# Designing a nanobody against a peptidase A2 domain-containing protein

The target is a peptidase A2 domain-containing protein from a Chloroflexota bacterium.

Target sequence: MSSVEFGNGNRHELARLGPTIDAVVTPHHGNQTALRRFPALIDTGASETCIDAELAISLDLPAVDRQLISTPLGQDYILRYLARIELPDLNVGKVGSVPGVHLSEGGQYHRLLIGRDLLQDMVLAYDGPVGIGSLTIRL

Starting nanobody, numbered sequentially along the chain: QVQLVESGGGLVQAGGSLRLSCAASGFTNLPDIPYWYRQAPGKEREWVAAIHTDVPLTEYADSVKGRFTISRDNAKNTVYLQMNSLKPEDTAVYYCYVEDLREYWGQGTQVTVSA

The predicted pose of the binder on its target:
């Protein structure tokens, strides 16, 4: 059983920023290199885990498919990238194709969205009055 | 729980062929990307090949391109590595690998290619 806490007891900051944990992104088959942690939003509204498209490009991740999406501005086109996404504080990860979405271009802090594809195996606790929460994998 | 069992390794002369199998159990479907890795004596484990579940994409290390073919049979939850035109430098323990929340490695199967 692995668990990570988020928030720091500041309820307004947790409400503003959202439940945030560290993620590491590497090529799906490359050697381990110096690993930078990126802020990932725990997002129960996302069906799939997603990566910031600008991050995927900066890491030179392979683009392997394209995906048509609907936005408030109409139809848009995004790429899917091959990545290894690890959540080091939980000691788990996924390897596969993930949608590249425009997070940083839209001014967002997070570089990943952790979707229900991963969350379905986890317990999310969010204590809004206290400003803290946790994500737990039961093994 | 998840189990990976490799088979099909053995001794073969250079220029020969072998077909490795990796039987996966404990999944409803194979994870998104099954892999083959290998480790020669005294060397670090290296990636060999990958096959994608969602798109018709296979990928190979430069050292094996054109000689090795990765494939899968979803009905059997099995991944294969067809190895042709084998060379002595292909001598290694071959591992299948998947990641589904955790890393899963098989026990490995020895491939020895004699001159």
């Amino acid at each position: 059983m692995s668990s990570v806490e988020f928030g720091n007891g500041n309820r307004h900051e947790l409400a503003r920023l959202g439940p945030t944990i560290d993620a590491v992104v590497t090529p799906h088959h490359g050697n381990q290199t110096a690993l930078r942690r990126f802020p990932a939003l725990i997002d129960t509204g996302a069906s799939e885990t997603c990566i910031d498209a600008e991050l995927a490009i900066s890491l030179d991740l392979p683009a392997v498919d394209r995906q048509l999406i609907s936005t408030p501005l109409g139809q848009d086109y995004i790429l899917r990238y091959l990545a290894r996404i690890e959540l080091p504080d939980l000691n788990v990860g996924k390897v596969g194709s993930v949608p590249g979405v425009h997070l940083s271009e839209g001014g967002q802090y997070h570089r990943l969205l952790i979707g229900r594809d991963l969350l379905q195996d986890m317990v999310l606790a969010y204590d809004g009055p206290v400003g803290i929460g946790s994500l737990t994998i039961r093994l | 729980q998840v189990q990976l069992v490799e088979s099909g390794g053995g001794l073969v002369q250079a220029g020969g062929s072998l077909r490795l199998s990796c039987a996966a159990s404990g999944f409803t479907n194979l994870p998104d990307i099954p892999y083959w890795y290998r480790q020669a004596p005294g060397k670090e484990r290296e990636w060999v090949a990958a096959i994608h579940t969602d798109v018709p994409l296979t990928e190979y290390a430069d050292s094996v391109k054109g000689r090795f073919t990765i494939s899968r049979d979803n009905a059997k939850n099995t991944v294969y590595l067809q190895m042709n035109s084998l060379k002595p430098e292909d001598t290694a323990v071959y591992y299948c690998y998947v990641e589904d929340l955790r890393e899963y490695w098989g026990q490995g199967t020895q491939v020895t290619v004699s001159a």

All structures and binding outcomes here are computed predictions, not measurements.

## The CDR2 and CDR3 loops

Q: Trial 1 changes V to A at position 55, in the binder's CDR2. How does it compare with the starting design, the first incumbent?

A: It ranks worse and is dropped. Alanine offers less hydrophobic surface, but neither design can be placed reliably on the target, so contacts cannot explain the result.

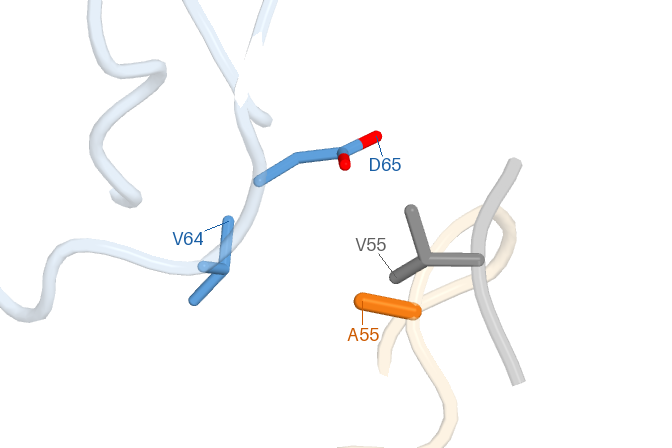
V to A at position 55 near target V64 and D65, with the old side chain gray, the new one orange and target residues blue. Only one of the repeated predictions is pictured each time, with dashes for its possible hydrogen bonds; the text counts only contacts that most of the models share.

Q: Trial 2 changes L to I at position 101, in CDR3. What follows?

A: Predicted binding is weaker, and the incumbent stays. Isoleucine branches closer to the backbone, but with both binding arrangements uncertain, the cause is unknown.

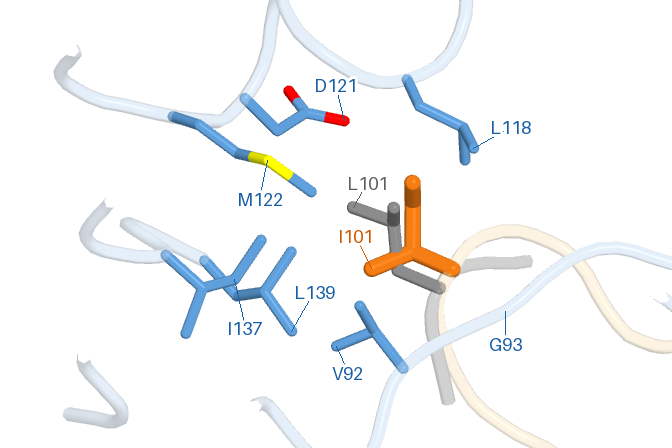
L to I at position 101, with target V92, G93, L118 and L139.

Q: Trial 3 combines H to I at position 52, E to Y at position 99 and D to L at position 100. How does it fare?

A: It brings a large predicted gain and becomes the incumbent. The binder now has a well-defined placement, with its I52 against target L82. Binder Y99 lies against target R84, E86 and V92 through V95. It hydrogen-bonds to target E86 and the G93 backbone, and pairs its own backbone with that of V95. Binder L100 only grazes the target. Replacing polar and acidic groups probably suits this partly hydrophobic strand surface, though no single change can take the credit.

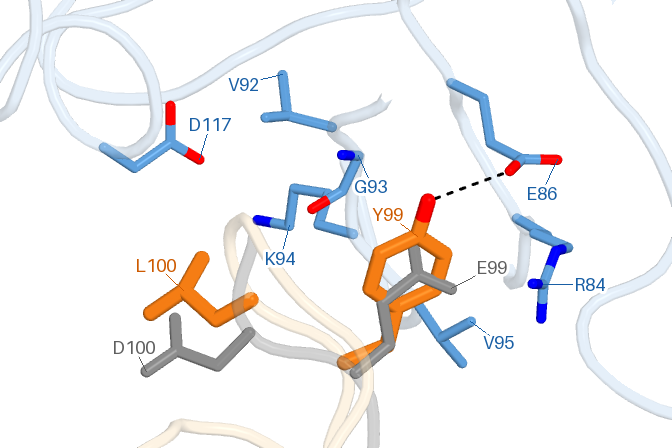
E to Y at position 99 and D to L at position 100, with target R84, E86 and V92 through V95.

Q: What comes of trial 4, with Y to I at position 99, L to D at position 101 and R to K at position 102?

A: Predicted affinity decreases sharply, and none is kept. The variant has no reliable placement. In the incumbent, binder Y99 covers the strands, L101 rests against target V92, L118, D121 and L139, and binder R102 also meets L139. Aspartate plausibly suits that mostly hydrophobic patch poorly, but losing the tyrosine may matter too.

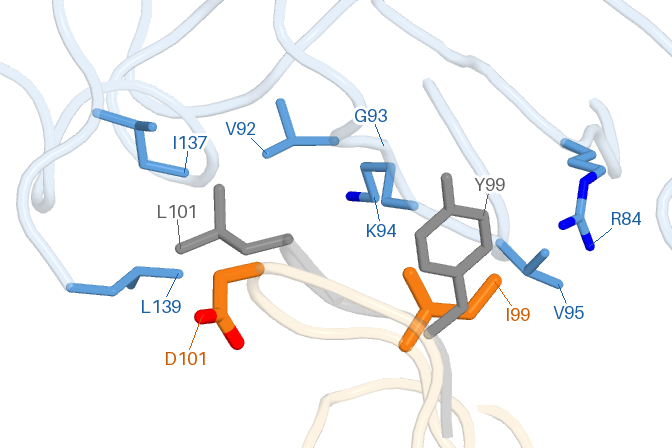
Y to I at position 99 and L to D at position 101, laid onto the earlier design's pose near target R84, V92 and L139.

Q: Trial 5 pairs Y to E at position 97 with Y to H at position 99. Where does it rank?

A: It ranks worse and is set aside. Binder Y97 hydrogen-bonds to target R84, whereas E97 hardly reaches it despite their opposite charges. Binder H99 still meets target G93 through V95 but loses R84, E86 and V92. New contacts elsewhere, including binder Y35 against target H29, apparently do not compensate.

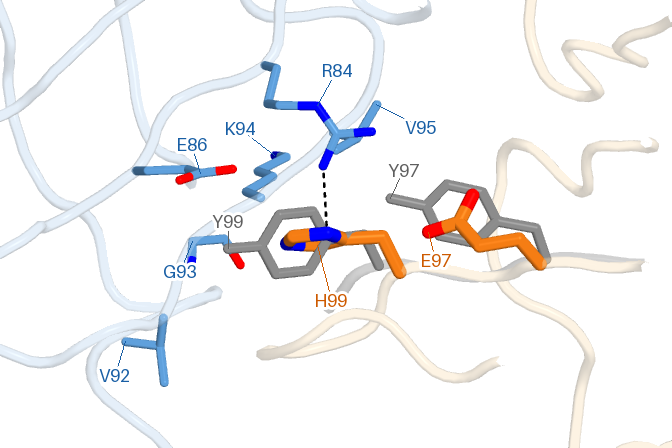
Y to H at position 99 and Y to E at position 97, with target R84, E86 and V92 through V95.

## The interface rim and CDR1

Q: Trial 6 changes D to E at position 54. What does the longer side chain do?

A: Predicted affinity is about the same, so D54 stays. The glutamate adds a salt bridge to target R80 and a hydrogen bond to S97, while remaining near the like charge of target E48. Extra polar contacts need not bring a net benefit.

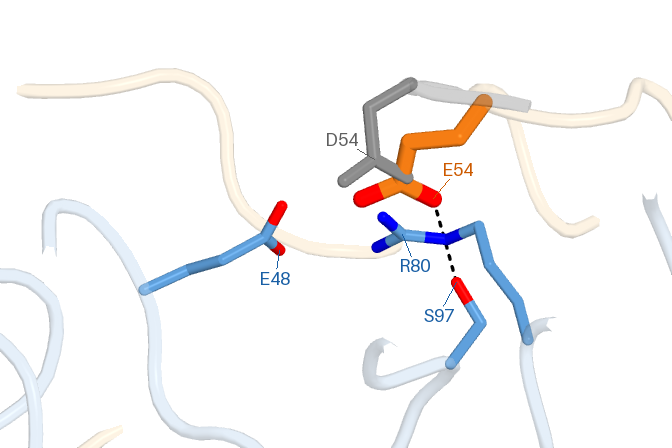
D to E at position 54, with target E48, R80 and S97.

Q: How does R to W at position 102 fare in trial 7?

A: It ranks about level, and the incumbent stands. The arginine leans on target L139, while tryptophan meets V92 and I137 instead. This looks like an even exchange of nonpolar contacts.

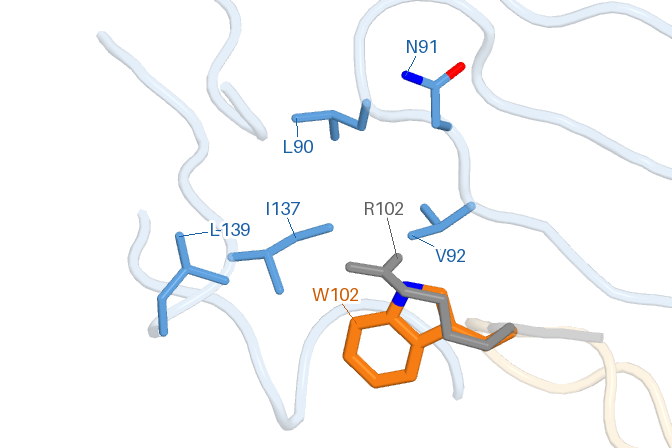
R to W at position 102, with target V92, I137 and L139.

Q: Trial 8 changes L to E at position 30 and I to A at position 33, both in CDR1. What is the result?

A: Predicted binding is stronger, and both changes carry forward. Position 30 has no persistent target contact before or after, and A33 gives up the contact of I33 with target G96. Elsewhere, the backbone of binder R45 gains a hydrogen bond to target N31. The local contacts do not explain the gain, which may reflect how the loop settles.

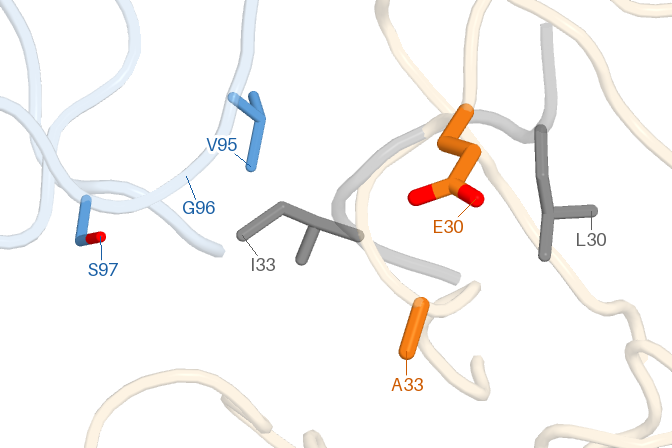
I to A at position 33 and L to E at position 30, with target V95, G96 and S97.

Q: Trial 9 changes N to S at position 29. How does it compare?

A: Predicted binding is essentially unchanged, and N29 is retained. Serine keeps the hydrogen bond to target Q120 but loses the packing against it, which suggests that this packing contributes little.

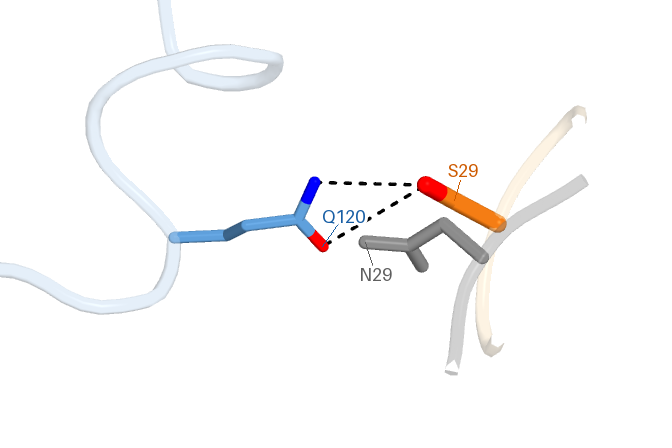
N to S at position 29, with target Q120.

## The target's strands and neighboring helix

Q: Trial 10 combines N to D at position 29, Y to R at position 35 and Y to M at position 99. What happens?

A: The variant is a far poorer predicted binder and is discarded. Binder D29 loses target Q120. Binder R35 bonds to the backbone of target H28 but lacks the tyrosine's packing against that residue. Binder M99 loses target R84, E86 and V92, along with the hydrogen bonds Y99 makes. Removing the rings is a plausible cause, though the changes cannot be separated.

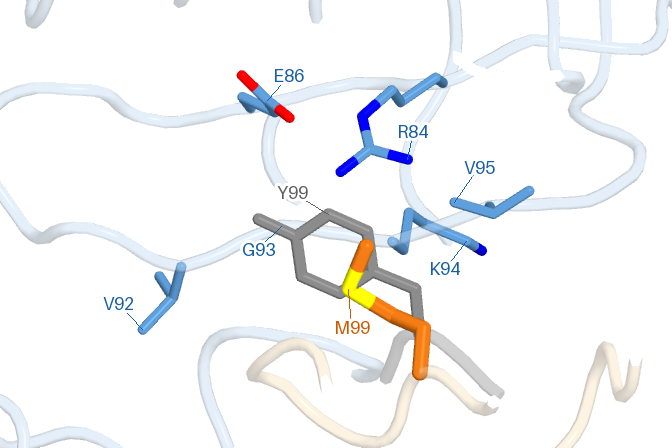
Y to M at position 99, with target R84, E86 and V92 through V95.

Q: Trial 11 pairs N to S at position 29 with Y to F at position 99. Where does it land?

A: It ranks about the same, leaving the incumbent in place. Binder S29 again bonds to target Q120. Binder F99 preserves the tyrosine's packing and backbone pairing with target V95, but loses the hydrogen bonds to E86 and G93. Since the serine is neutral alone, the ring at 99 seems to matter more than its hydroxyl.

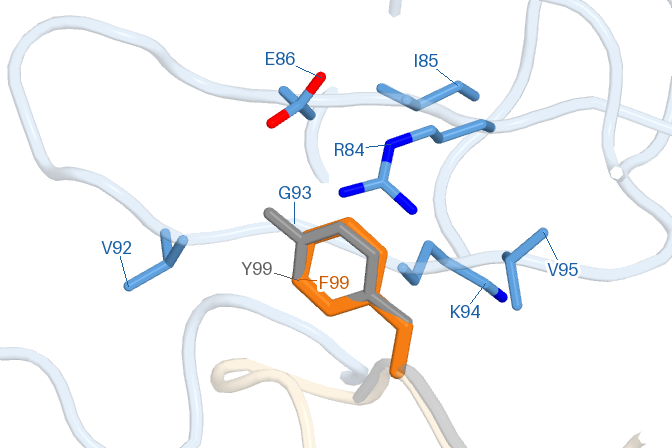
Y to F at position 99, with target R84, E86 and V92 through V95.

Q: What do L to R at position 100 and L to Y at position 101 do in trial 12?

A: Predicted affinity decreases, and neither is kept. Binder R100, like the leucine, only skims the target. Binder Y101 extends its packing to target V92, M122, I137 and L139, and adds hydrogen bonds to D121 and the backbones of D117 and L118. However, binder N29 loses its bond to target Q120, and binder Y99 its bond to G93. The bulkier residue may gain contacts at its neighbors' expense, or the arginine may carry the cost.

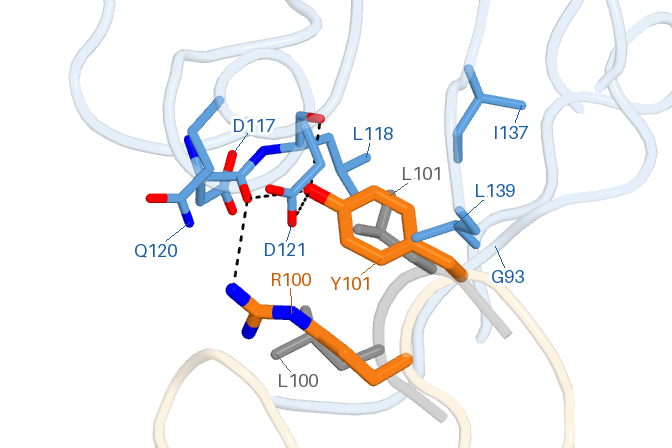
L to Y at position 101 and L to R at position 100, with target D117, L118, D121 and L139.

Q: Trial 13 changes D to N at position 32, Y to F at position 97 and L to R at position 100. How does it rank?

A: It ranks worse, so the incumbent holds. Binder R100 now forms a salt bridge with target D121 and bonds to the D117 backbone. But binder N32 loses the aspartate's light contact with target K94 through S97, and binder F97 lacks the hydroxyl for bonding to target R84. These losses may outweigh the new salt bridge.

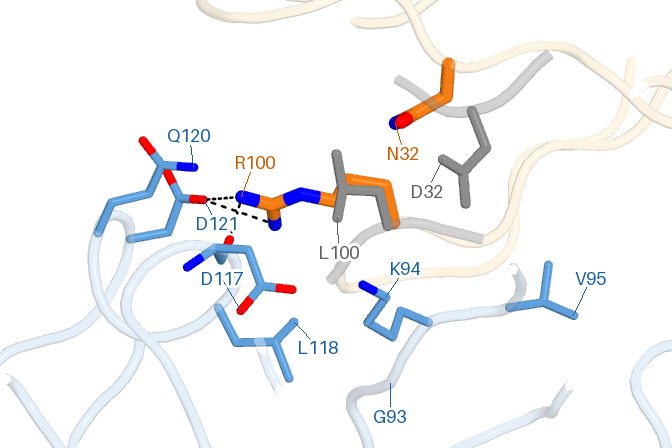
L to R at position 100 and D to N at position 32, with target K94, V95, D117 and D121.

Q: Trial 14 brings D to G at position 32, D to E at position 54 and Y to Q at position 97. What follows?

A: The result is a predicted loss, and all are dropped. Binder G32 and Q97 make no lasting target contact. In this incumbent, D54 forms a salt bridge with target R80 and a hydrogen bond to S97, whereas E54 merely brushes G96 and S97. The binder also shifts on the target. Glutamate at 54 is neutral in trial 6, so the other changes are likelier causes, although the background differs.

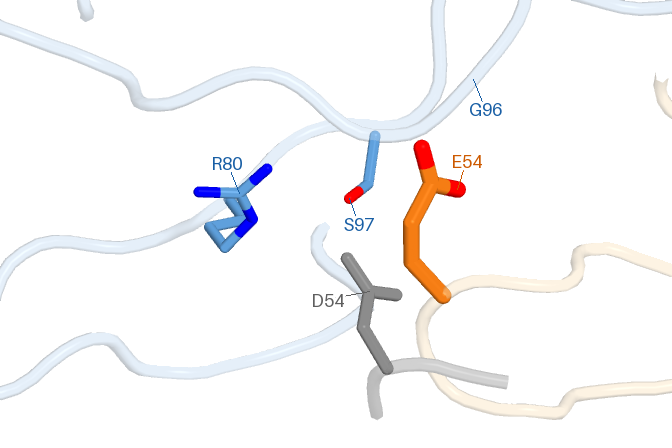
D to E at position 54, with target R80, G96 and S97.

## CDR3 and the loops beside it

Q: Trial 15 changes E to G at position 103. What is the effect?

A: Predicted affinity increases, making this the incumbent. Binder E103 forms a salt bridge with target R84, while glycine has no stable contact. Binder D32 gains packing against target V95 and a bond to its backbone, and binder Y35 gains a bond to the target H28 backbone. Other contacts lapse, including the bond from binder N29 to target Q120. Glycine may allow a small rearrangement worth more than the salt bridge.

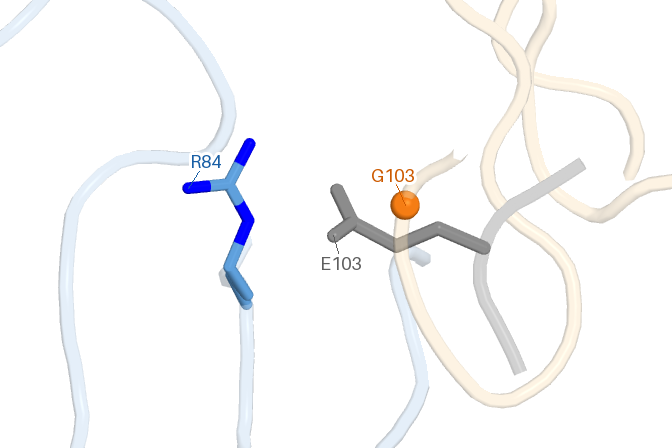
E to G at position 103, with target R84.

Q: Trial 16 combines D to T at position 32, Y to I at position 99 and R to I at position 102. How does it fare?

A: Predicted binding is far weaker, and the incumbent stays. Binder T32 loses target V95. Binder I99 still lies along the strands but cannot hydrogen-bond to target E86, while binder I102 adds packing against E86, N91 and V92. Bonds from binder Y35 to target H28 and from binder R45 to target N31 also disappear. With gains and losses mixed, the contacts only partly explain so large a drop.

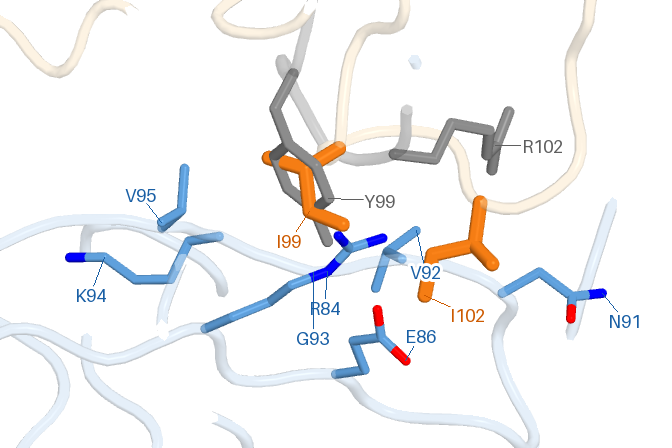
Y to I at position 99 and R to I at position 102, with target R84, E86 and N91 through V95.

Q: What comes of trial 17, with I to L at position 52, L to D at position 101 and R to L at position 102?

A: It ranks far worse and is not kept. The variant cannot be placed with confidence. In the incumbent, binder I52 meets target H28 and L82, binder L101 meets V92 and L139, and binder R102 bonds to the target N91 backbone. As in trial 4, a charge at 101 is a likely culprit, but it is never tested alone.

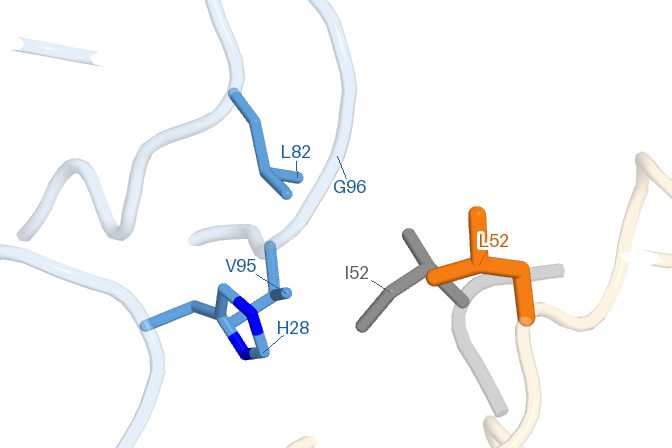
I to L at position 52, laid onto the earlier design's pose near target H28, L82, V95 and G96.

## The whole interface

The best design comes from trial 15 and ranks far better than the start, with a confidently predicted interface. It carries the changes from trials 3, 8 and 15, giving binder E30, A33, I52, Y99, L100 and G103.

Final sequence: QVQLVESGGGLVQAGGSLRLSCAASGFTNEPDAPYWYRQAPGKEREWVAAIITDVPLTEYADSVKGRFTISRDNAKNTVYLQMNSLKPEDTAVYYCYVYLLRGYWGQGTQVTVSA

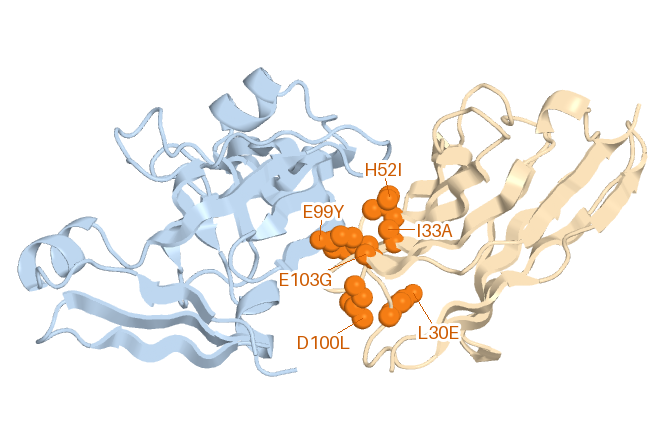
The final complex, with the target pale blue, the binder pale orange and side chains that differ from the start as orange spheres.

The predictions favor a CDR3 lying along the target strand from N91 to V95. Binder position 99 appears to need a six-membered aromatic ring, tyrosine or phenylalanine, reaching across to target R84. Leucine is favored at 101, where it meets target V92 and L139 and pairs its backbone with G93. Around this core, the favored design sets binder I52 against target H28 and L82, binder Y35 against H28 and H29, binder D32 against V95, and binder V55 against V64. Glycine is preferred to glutamate at 103, while positions 29, 54 and 102 each tolerate the single change tried.

The predictions disfavor alanine at 55 and isoleucine at 101, at least in the starting design. Combined changes also argue, less directly, against aspartate or tyrosine at 101, arginine at 100, replacing Y97, and histidine, methionine or isoleucine at 99. Overall, they favor well-fitted aromatic and hydrophobic side chains over added salt bridges.